# Mutations in a nanobody directed at a DUF192 domain-containing protein

The target is a DUF192 domain-containing protein from Candidatus Pacearchaeota.

Target sequence: MVVINHKGKKINIPAKKVSFFSTGLIFRTKNTKNLWFRNLPKGNFSLTSLFVFFPFLVLWLDEKNNVIDTRIAGPFKLSIKTKRIFSSIIEIPLNKRNIKIINFFVGKGNI

Starting nanobody, numbered sequentially along the chain: DVQLQASGGGSVQAGGSLRLSCVASQNLFNFHIMGWYRQVPGSQRERVALIVDDITTYAGSVEGRFTISRDNAKNSIYLQMNNLKPEDSAVYYCRAWSNGPYWGQGTQVTVSS

Predicted starting complex, target first:
């Protein structure tokens, strides 16, 4: 579980903690766990979805777990990036288990 | 840039049906979330129905009466609205996400008692 802040609301997201060196969602199915990339070098380096076979929601977080940018990422994208400086990332597959999280970000939110 | 054009609104008596259509200017295979929203004057737009990849979800007030569907060959999504009630009266908008969100122009639905 990770508690994040978005637009003044706190949200609990079930996620597996992974390191900077994790392969992430590569070669997994869309039913895999949500991933929380913690303790990243501070910056705005890009992600890739090469060899990811399903769409997912990307949340970029600052050091206080505020959501600072969001993206729906498709499979096989060479580069997925934000212009913002971030400290961690959550990757959330678009699947049935995650429907309430997805509805929160796309319902009345700014995504 | 993506353009979404919603149509199919109109006036109907309570208990009636309408089918809304939304046509995209590009292929839908890049849109991983698509949906319908509605707005009454003085309120924020609210979610009515979404397709998330192949999973449909609905607002509680319309579940069982409305059905969202998608036809990738026609670059279109639809909202079949059955058993309409006066509280369903609103401007309906389609929405789609690829690398960011896009809104369609609204179509008015008016349900008289």
């Amino acid at each position: 579980m990770v508690v994040i802040n978005h637009k003044g609301k706190k949200i609990n997201i079930p996620a597996k903690k992974v390191s900077f060196f994790s392969t992430g969602l590569i070669f997994r199915t869309k039913n895999t766990k949500n991933l929380w990339f913690r303790n990243l070098p501070k910056g705005n380096f890009s992600l890739t979805s090469l060899f990811v076979f399903f769409p997912f929601l990307v949340l970029w977080l600052d050091e206080k777990n505020n959501v600072i940018d969001t993206r729906i990422a498709g499979p096989f994208k060479l580069s997925i990036k934000t212009k913002r400086i971030f400290s961690s990332i959550i990757e959330i597959p678009l699947n049935k288990r995650n429907i309430k999280i997805i509805n929160f970000f796309v319902g009345k939110g700014n995504i | 840039d993506v353009q979404l054009q919603a149509s199919g609104g109109g006036s109907v008596q309570a208990g009636g049906s309408l089918r809304l259509s939304c046509v995209a200017s590009q292929n839908l295979f890049n849109f991983h979330i698509m949906g319908w929203y509605r707005q009454v004057p003085g309120s924020q737009r609210e979610r009515v129905a979404l397709i998330v990849d192949d999973i449909t979800t609905y607002a509680g007030s319309v579940e069982g009466r409305f059905t969202i569907s998608r036809d990738n060959a026609k670059n279109s999504i639809y909202l079949q609205m059955n058993n309409l009630k006066p509280e369903d009266s609103a401007v309906y908008y389609c929405r789609a996400w690829s690398n960011g969100p896009y809104w369609g122009q609204g179509t008015q639905v008016t349900v008289s008692s």

All structures and binding outcomes here are computed predictions, and none has been measured.

1. The first variant is p.His32Tyr/p.Asn99Asp/p.Pro101Ser. In the binder, His32 of CDR1 rests on target Pro55, Ile72 and Gly74, while in CDR3 Asn99 grazes target Arg71 and Pro101 lies against target Ile111. Together the mutations are predicted to improve the grip, and the variant replaces the starting design as the reference. Tyr32 extends to target Pro75, Asp99 forms a salt bridge with target Lys77, and Ser101 scarcely reaches Ile111. Framework Arg47 also gains contact with target Asn103 and a backbone hydrogen bond with Gly107. The charge pair and larger ring may both help, but neither is isolated.

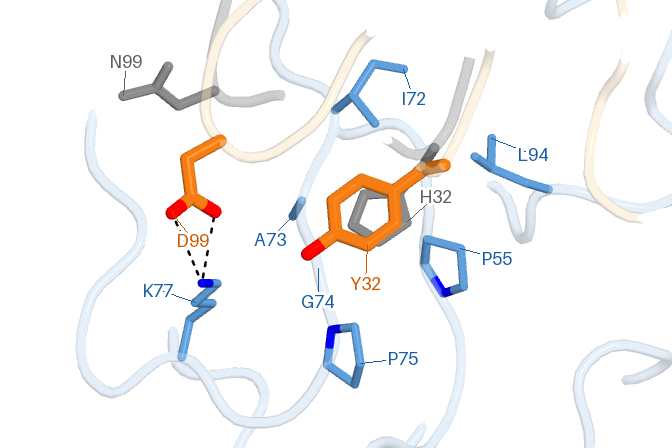
Close-up of p.His32Tyr/p.Asn99Asp with target Pro55, Ile72, Pro75 and Lys77, showing old side chains in gray, new ones in orange and target residues in blue. The close-ups each come from a single predicted structure, whose polar contacts are dashed; some don't hold up in repeat predictions, and the text doesn't count them.

2. Mutation p.Tyr32Arg replaces the ring covering target Pro55, Ile72, Gly74 and Pro75. In the model it greatly impairs binding and is discarded. Arg32 retains only Pro55, and the salt bridge between binder Asp53 and target Lys30 disappears. A flexible, charged chain probably makes a poor cover for this nonpolar patch.

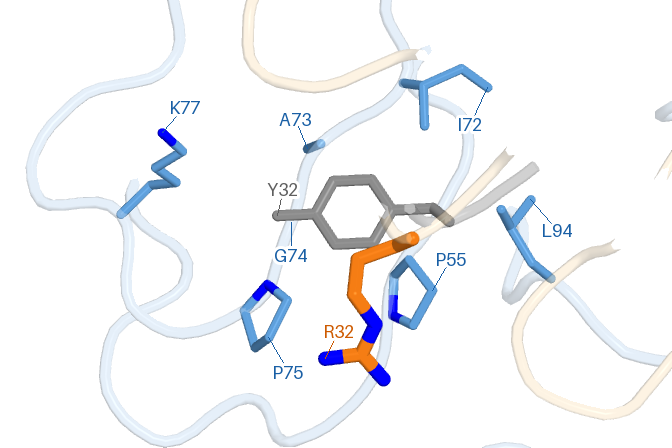
p.Tyr32Arg beside target Pro55, Ile72, Gly74 and Pro75.

3. Mutation p.Leu50Pro alters a CDR2 residue in marginal contact with target Asn103 and Val106. Relative to the reference, it gives a poorer predicted binder and is dropped. Pro50 only brushes Asn103, binder Arg47 exchanges its hydrogen bond to target Gly107 for one to the Asn103 backbone, and binder Thr57 leaves target Ile99. Proline may distort the backbone that positions these neighbors.

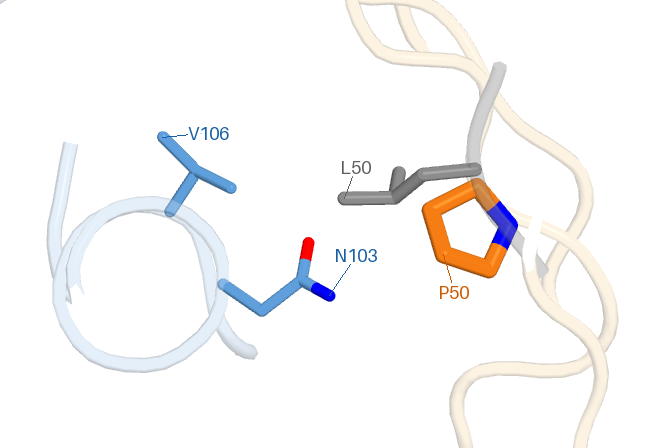
p.Leu50Pro with target Asn103 and Val106.

4. Variant p.Tyr32Thr/p.Thr57Glu/p.Arg95Pro changes the CDR1 ring, a CDR2 threonine that touches target Ile99 and hydrogen-bonds to Asn103, and a CDR3 arginine bonded to the backbone of target Ile111. Binding should be much weaker, so the reference stands. Thr32 contacts Pro55 and Leu94 but abandons the rest of the ring's patch, Glu57 keeps Ile99 without the hydrogen bond, and Pro95 has no stable partner. Any of these losses could contribute.

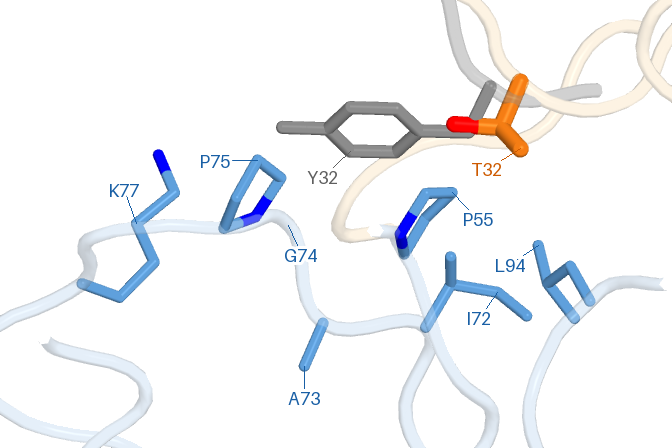
p.Tyr32Thr among target Pro55, Ile72, Gly74, Pro75 and Leu94.

5. Mutation p.Val52Ile enlarges a CDR2 side chain lying against target Leu94 and Ile99. It is predicted to be favorable for binding and joins the reference. Ile52 keeps Leu94 and meets target Ile102 in place of Ile99. The extra carbon plausibly improves the fit against this hydrophobic part of the target helix.

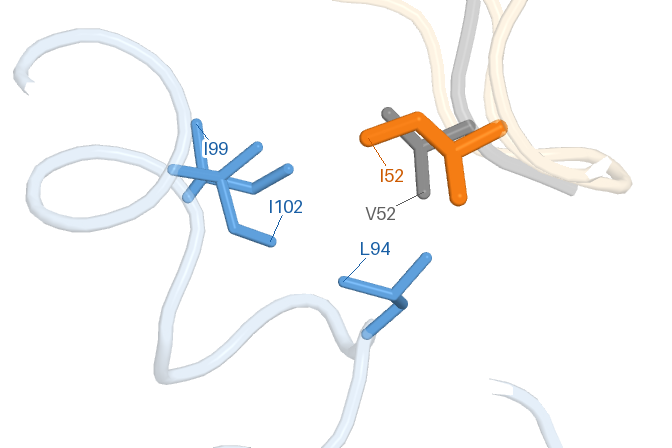
p.Val52Ile with target Leu94, Ile99 and Ile102.

6. In p.Ile33Val/p.Ser98Phe/p.Asp99Phe, the outgoing CDR1 isoleucine contacts target Ile72 and Leu94, the CDR3 serine skims Ile72, and the aspartate pairs with target Lys77. The computed consequence for complex formation is a large loss, and the variant is set aside. Val33 hardly reaches Leu94, Phe98 finds no lasting contact, and Phe99 leans on Lys77 without complementing its charge. Binder Tyr32 also loses Ile72. Thinner hydrophobic packing and the missing salt bridge are both plausible causes.

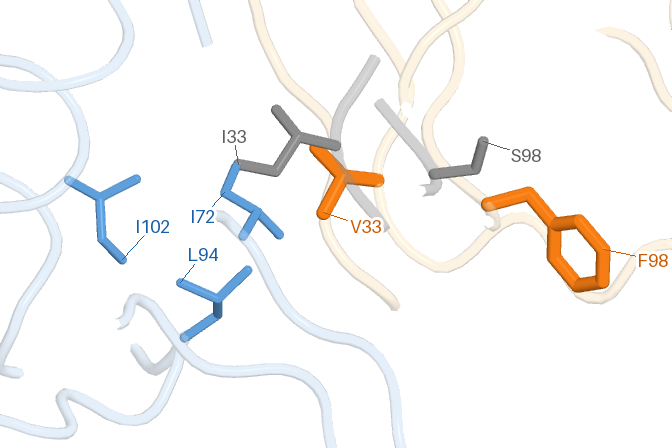
p.Ile33Val/p.Ser98Phe near target Ile72, Leu94 and Ile102.

7. Variant p.Ile33Leu/p.Asp53Asn/p.Arg95Leu replaces the isoleucine on target Ile72 and Leu94, the CDR2 aspartate paired with target Lys30, and an arginine that now only grazes target Val106, Lys108 and Ile111. The predicted grip is about unchanged, and the reference is retained. Leu33 moves to Val106, Asn53 disengages, and Leu95 settles on target Gly109. Several framework hydrogen bonds are lost, but binder Tyr37 and Gln44 gain contact with Lys108. New packing may offset the polar losses.

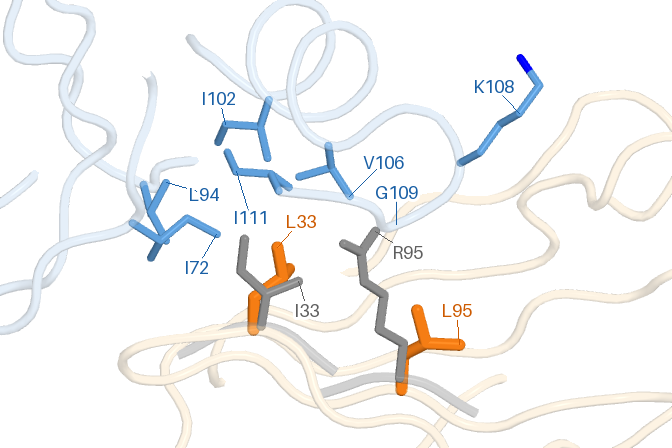
p.Ile33Leu/p.Arg95Leu with target Ile72, Leu94, Val106 and Gly109.

8. Variant p.Thr57Tyr/p.Arg95Ile/p.Trp97Phe alters the threonine on target Ile99 and Asn103, the lightly engaged arginine, and a CDR3 tryptophan spanning target Ile72 and Val106. Modeled binding is severely impaired, and none of the mutations is kept. Tyr57 touches both former partners without the hydrogen bond, Ile95 makes no persistent contact, and Phe97 holds only Val106. Binder Tyr37, Arg45 and Arg47 lose their hydrogen bonds to the backbone of target Val106, Gly109 and Gly107, respectively, which suggests that this segment is less securely held.

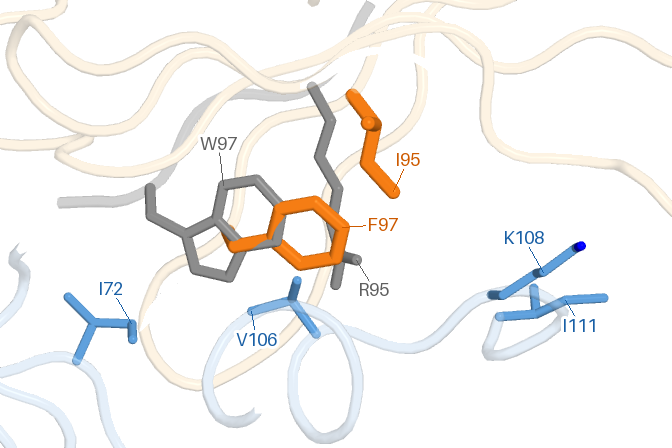
p.Arg95Ile/p.Trp97Phe with target Ile72, Val106, Lys108 and Ile111.

9. Variant p.Tyr32Phe/p.Ile52Val/p.Ser98Lys removes the hydroxyl from the CDR1 ring, shortens the side chain on target Leu94 and Ile102, and replaces the serine near target Ile72. It is expected to be a poorer binder than the reference and is not adopted. Phe32 preserves the ring's contacts, Val52 touches Leu94, Ile99 and Ile102, and Lys98 remains peripheral. These contacts explain little, although undoing the mutation of variant 5 may account for some of the loss.

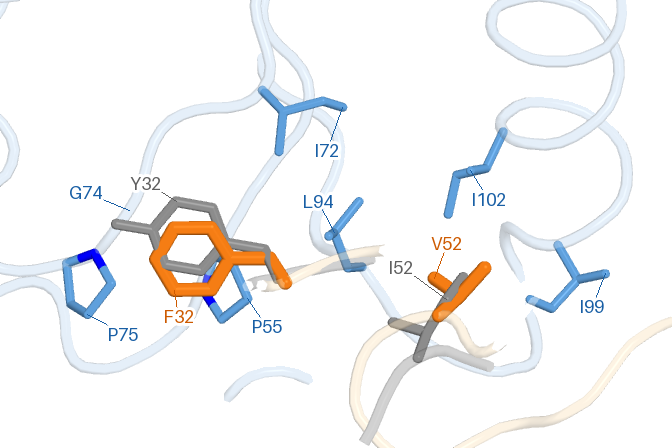
p.Tyr32Phe/p.Ile52Val with target Pro55, Pro75, Leu94 and Ile102.

10. Variant p.Ile55Glu/p.Arg95Lys/p.Trp97Phe changes a CDR2 isoleucine resting on target Asn95, Lys96 and Ile99, along with the arginine near target Lys108 and the tryptophan on Ile72 and Val106. The combination should weaken binding and is not carried forward. Glu55 loses Asn95 and forms no salt bridge with Lys96, Lys95 bonds to the backbone of target Gly109, and Phe97 trades Ile72 for Ile111. Reduced nonpolar packing may outweigh the polar gains, which include a salt bridge from binder Asp54 to target Lys30.

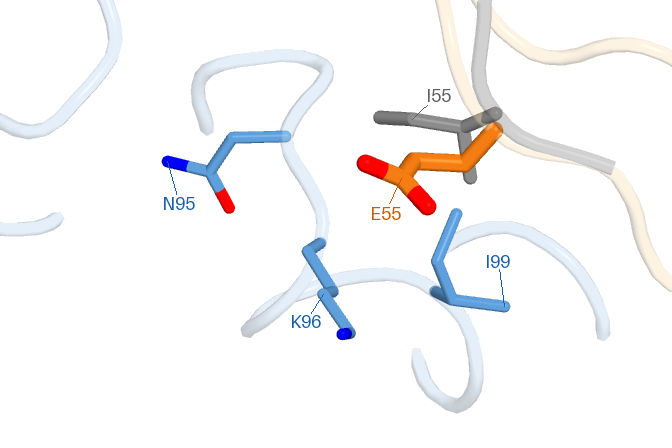
p.Ile55Glu against target Asn95, Lys96 and Ile99.

11. Variant p.Tyr32Thr/p.Thr57Met replaces the ring over target Pro55, Ile72, Gly74 and Pro75 and the threonine bonded to target Asn103. The pair is predicted to be strongly unfavorable, leaving the reference in place. Thr32 again reaches only Pro55 and Leu94, while Met57 contacts Ile99 and Asn103 without a hydrogen bond. The resemblance to variant 4 casts suspicion on Thr32, although both variants also change position 57.

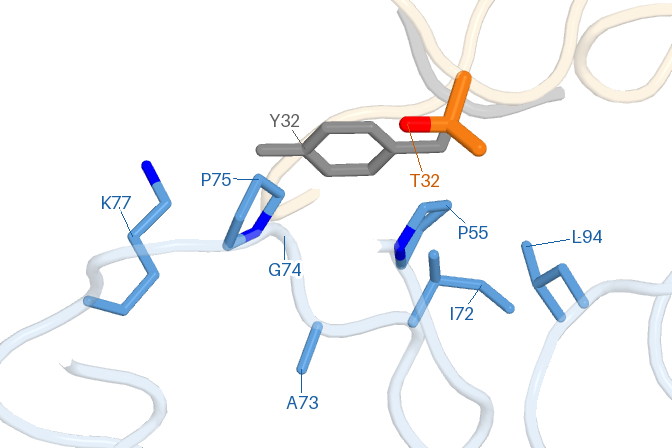
p.Tyr32Thr near target Pro55, Ile72, Pro75 and Leu94.

12. Variant p.Tyr32Leu/p.Ile55Phe exchanges that same ring for an aliphatic chain and puts a ring in place of the isoleucine on target Asn95, Lys96 and Ile99. The predicted result is a loss in complex formation, and the variant is dropped. Leu32 keeps the tyrosine's partners except Pro75. Phe55 adds target Leu94, while binder Ile52 loses target Ile102. Leucine may cover its patch less well, or phenylalanine may displace its neighbor.

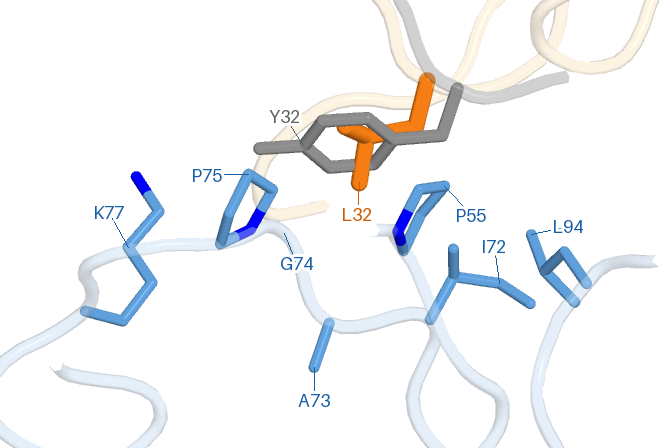
p.Tyr32Leu with target Pro55, Ile72, Gly74 and Pro75.

13. Mutation p.Tyr32His restores the starting residue where tyrosine covers target Pro55, Ile72, Gly74 and Pro75. It leaves the modeled grip essentially unchanged, and tyrosine stays. His32 gives up only Pro75, so that contact seems dispensable and a smaller flat ring sufficient. The gain in variant 1 may therefore owe more to its CDR3 mutations.

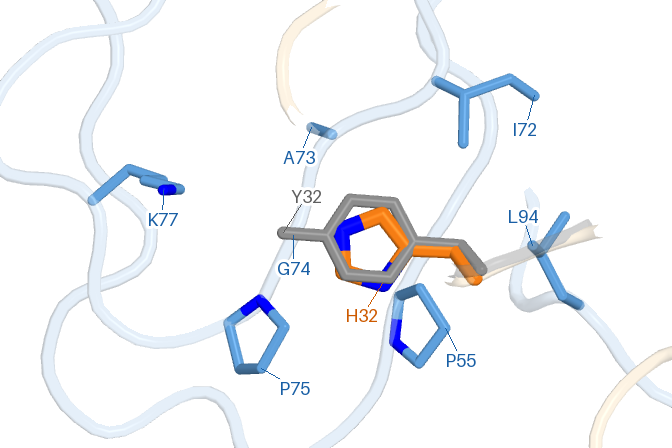
p.Tyr32His with target Pro55, Ile72, Gly74 and Pro75.

14. Variant p.Thr57Ser/p.Trp97Ile shrinks both the threonine on target Ile99 and Asn103 and the tryptophan on target Ile72 and Val106. In the model it enhances binding, and it becomes the reference. Ser57 preserves the packing and hydrogen bond, and Ile97 touches only Ile72. Binder Arg95 now bonds to the backbone of target Val106 and Gly109, and binder Tyr37 contacts Gly107, although Arg45 loses its bond to Gly109. Removing the bulky indole may let this segment settle against Arg95, but the two mutations are not tested separately.

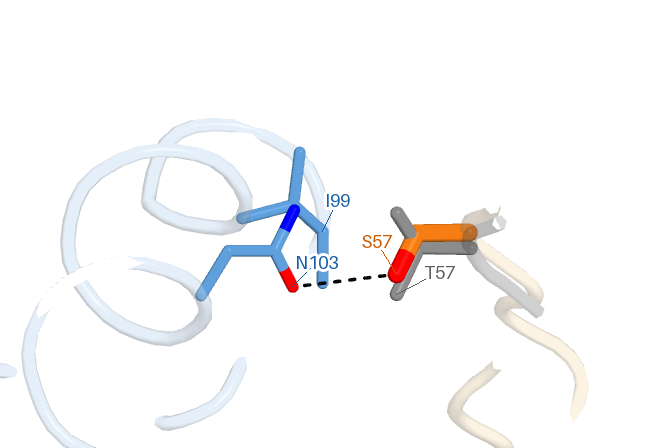
p.Thr57Ser with target Ile99 and Asn103.

15. Variant p.Asp53Arg/p.Ser57Pro/p.Arg95Asn replaces the partner of target Lys30, the serine bonded to target Asn103, and the arginine holding the backbone of target Val106, Gly109 and Ile111. It is predicted to be a far poorer binder and is discarded. Arg53 brings positive charge close to Lys30, Pro57 packs without a hydrogen bond, and Asn95 has no steady contact. Repulsion and the lost backbone bonds probably act together.

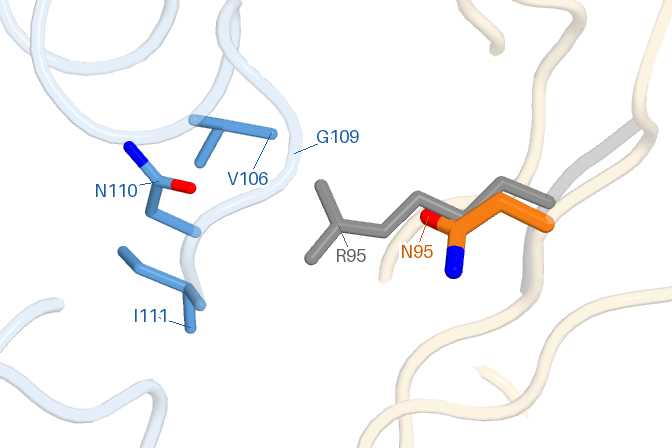
p.Arg95Asn with target Val106, Gly109, Asn110 and Ile111.

16. Mutation p.Ser57Tyr enlarges the residue that touches target Ile99 and bonds to Asn103. It should make little difference to binding, and serine stays. Tyr57 lies across target Ile99, Lys100 and Asn103, binder Arg47 takes up a hydrogen bond to Asn103, and binder Arg95 loses its bond to Gly109. The position evidently tolerates bulk, which suggests that the loss in variant 8 arises mainly from its CDR3 mutations.

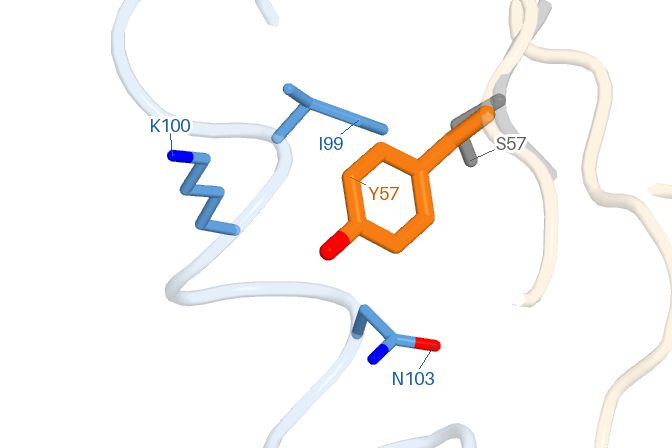
p.Ser57Tyr with target Ile99, Lys100 and Asn103.

The best design is variant 14, which carries p.His32Tyr/p.Val52Ile/p.Thr57Ser/p.Trp97Ile/p.Asn99Asp/p.Pro101Ser. It is predicted to bind far better than the starting nanobody, through a confidently modeled interface.

Final sequence: DVQLQASGGGSVQAGGSLRLSCVASQNLFNFYIMGWYRQVPGSQRERVALIIDDITSYAGSVEGRFTISRDNAKNSIYLQMNNLKPEDSAVYYCRAISDGSYWGQGTQVTVSS

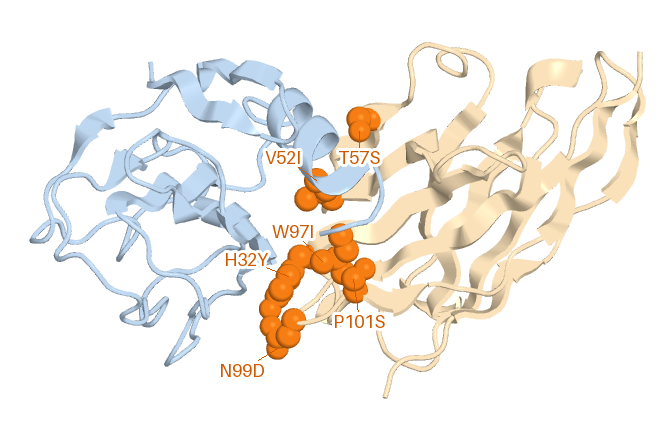
The whole final complex, with the target in pale blue, the binder in pale orange and side chains that differ from the start as orange spheres.

The predictions favor a binder that covers the target's nonpolar patches and holds the backbone from Val106 to Ile111. Binder position 32 is best served by a flat ring, tyrosine or histidine, over target Pro55, Ile72 and Gly74. Isoleucine suits binder positions 33 and 97 against target Ile72, position 52 against Ile102, and position 55 against Asn95, Lys96 and Ile99. In the best design, binder Arg95 and framework Tyr37 and Arg47 hydrogen-bond to the target backbone, while Asp53 and Asp99 pair with target Lys30 and Lys77. A variant combining Leu33, Asn53 and Leu95 is tolerated, however, so neither Arg95 nor the Lys30 salt bridge appears indispensable. Binder position 57 accepts serine or tyrosine.

The predictions most clearly disfavor arginine at binder position 32 and proline at position 50. On the weaker evidence of combined mutations, they also argue against threonine at position 32, positive charge facing target Lys30, loss of the acid facing target Lys77, and residues at binder position 95 that fail to engage the target.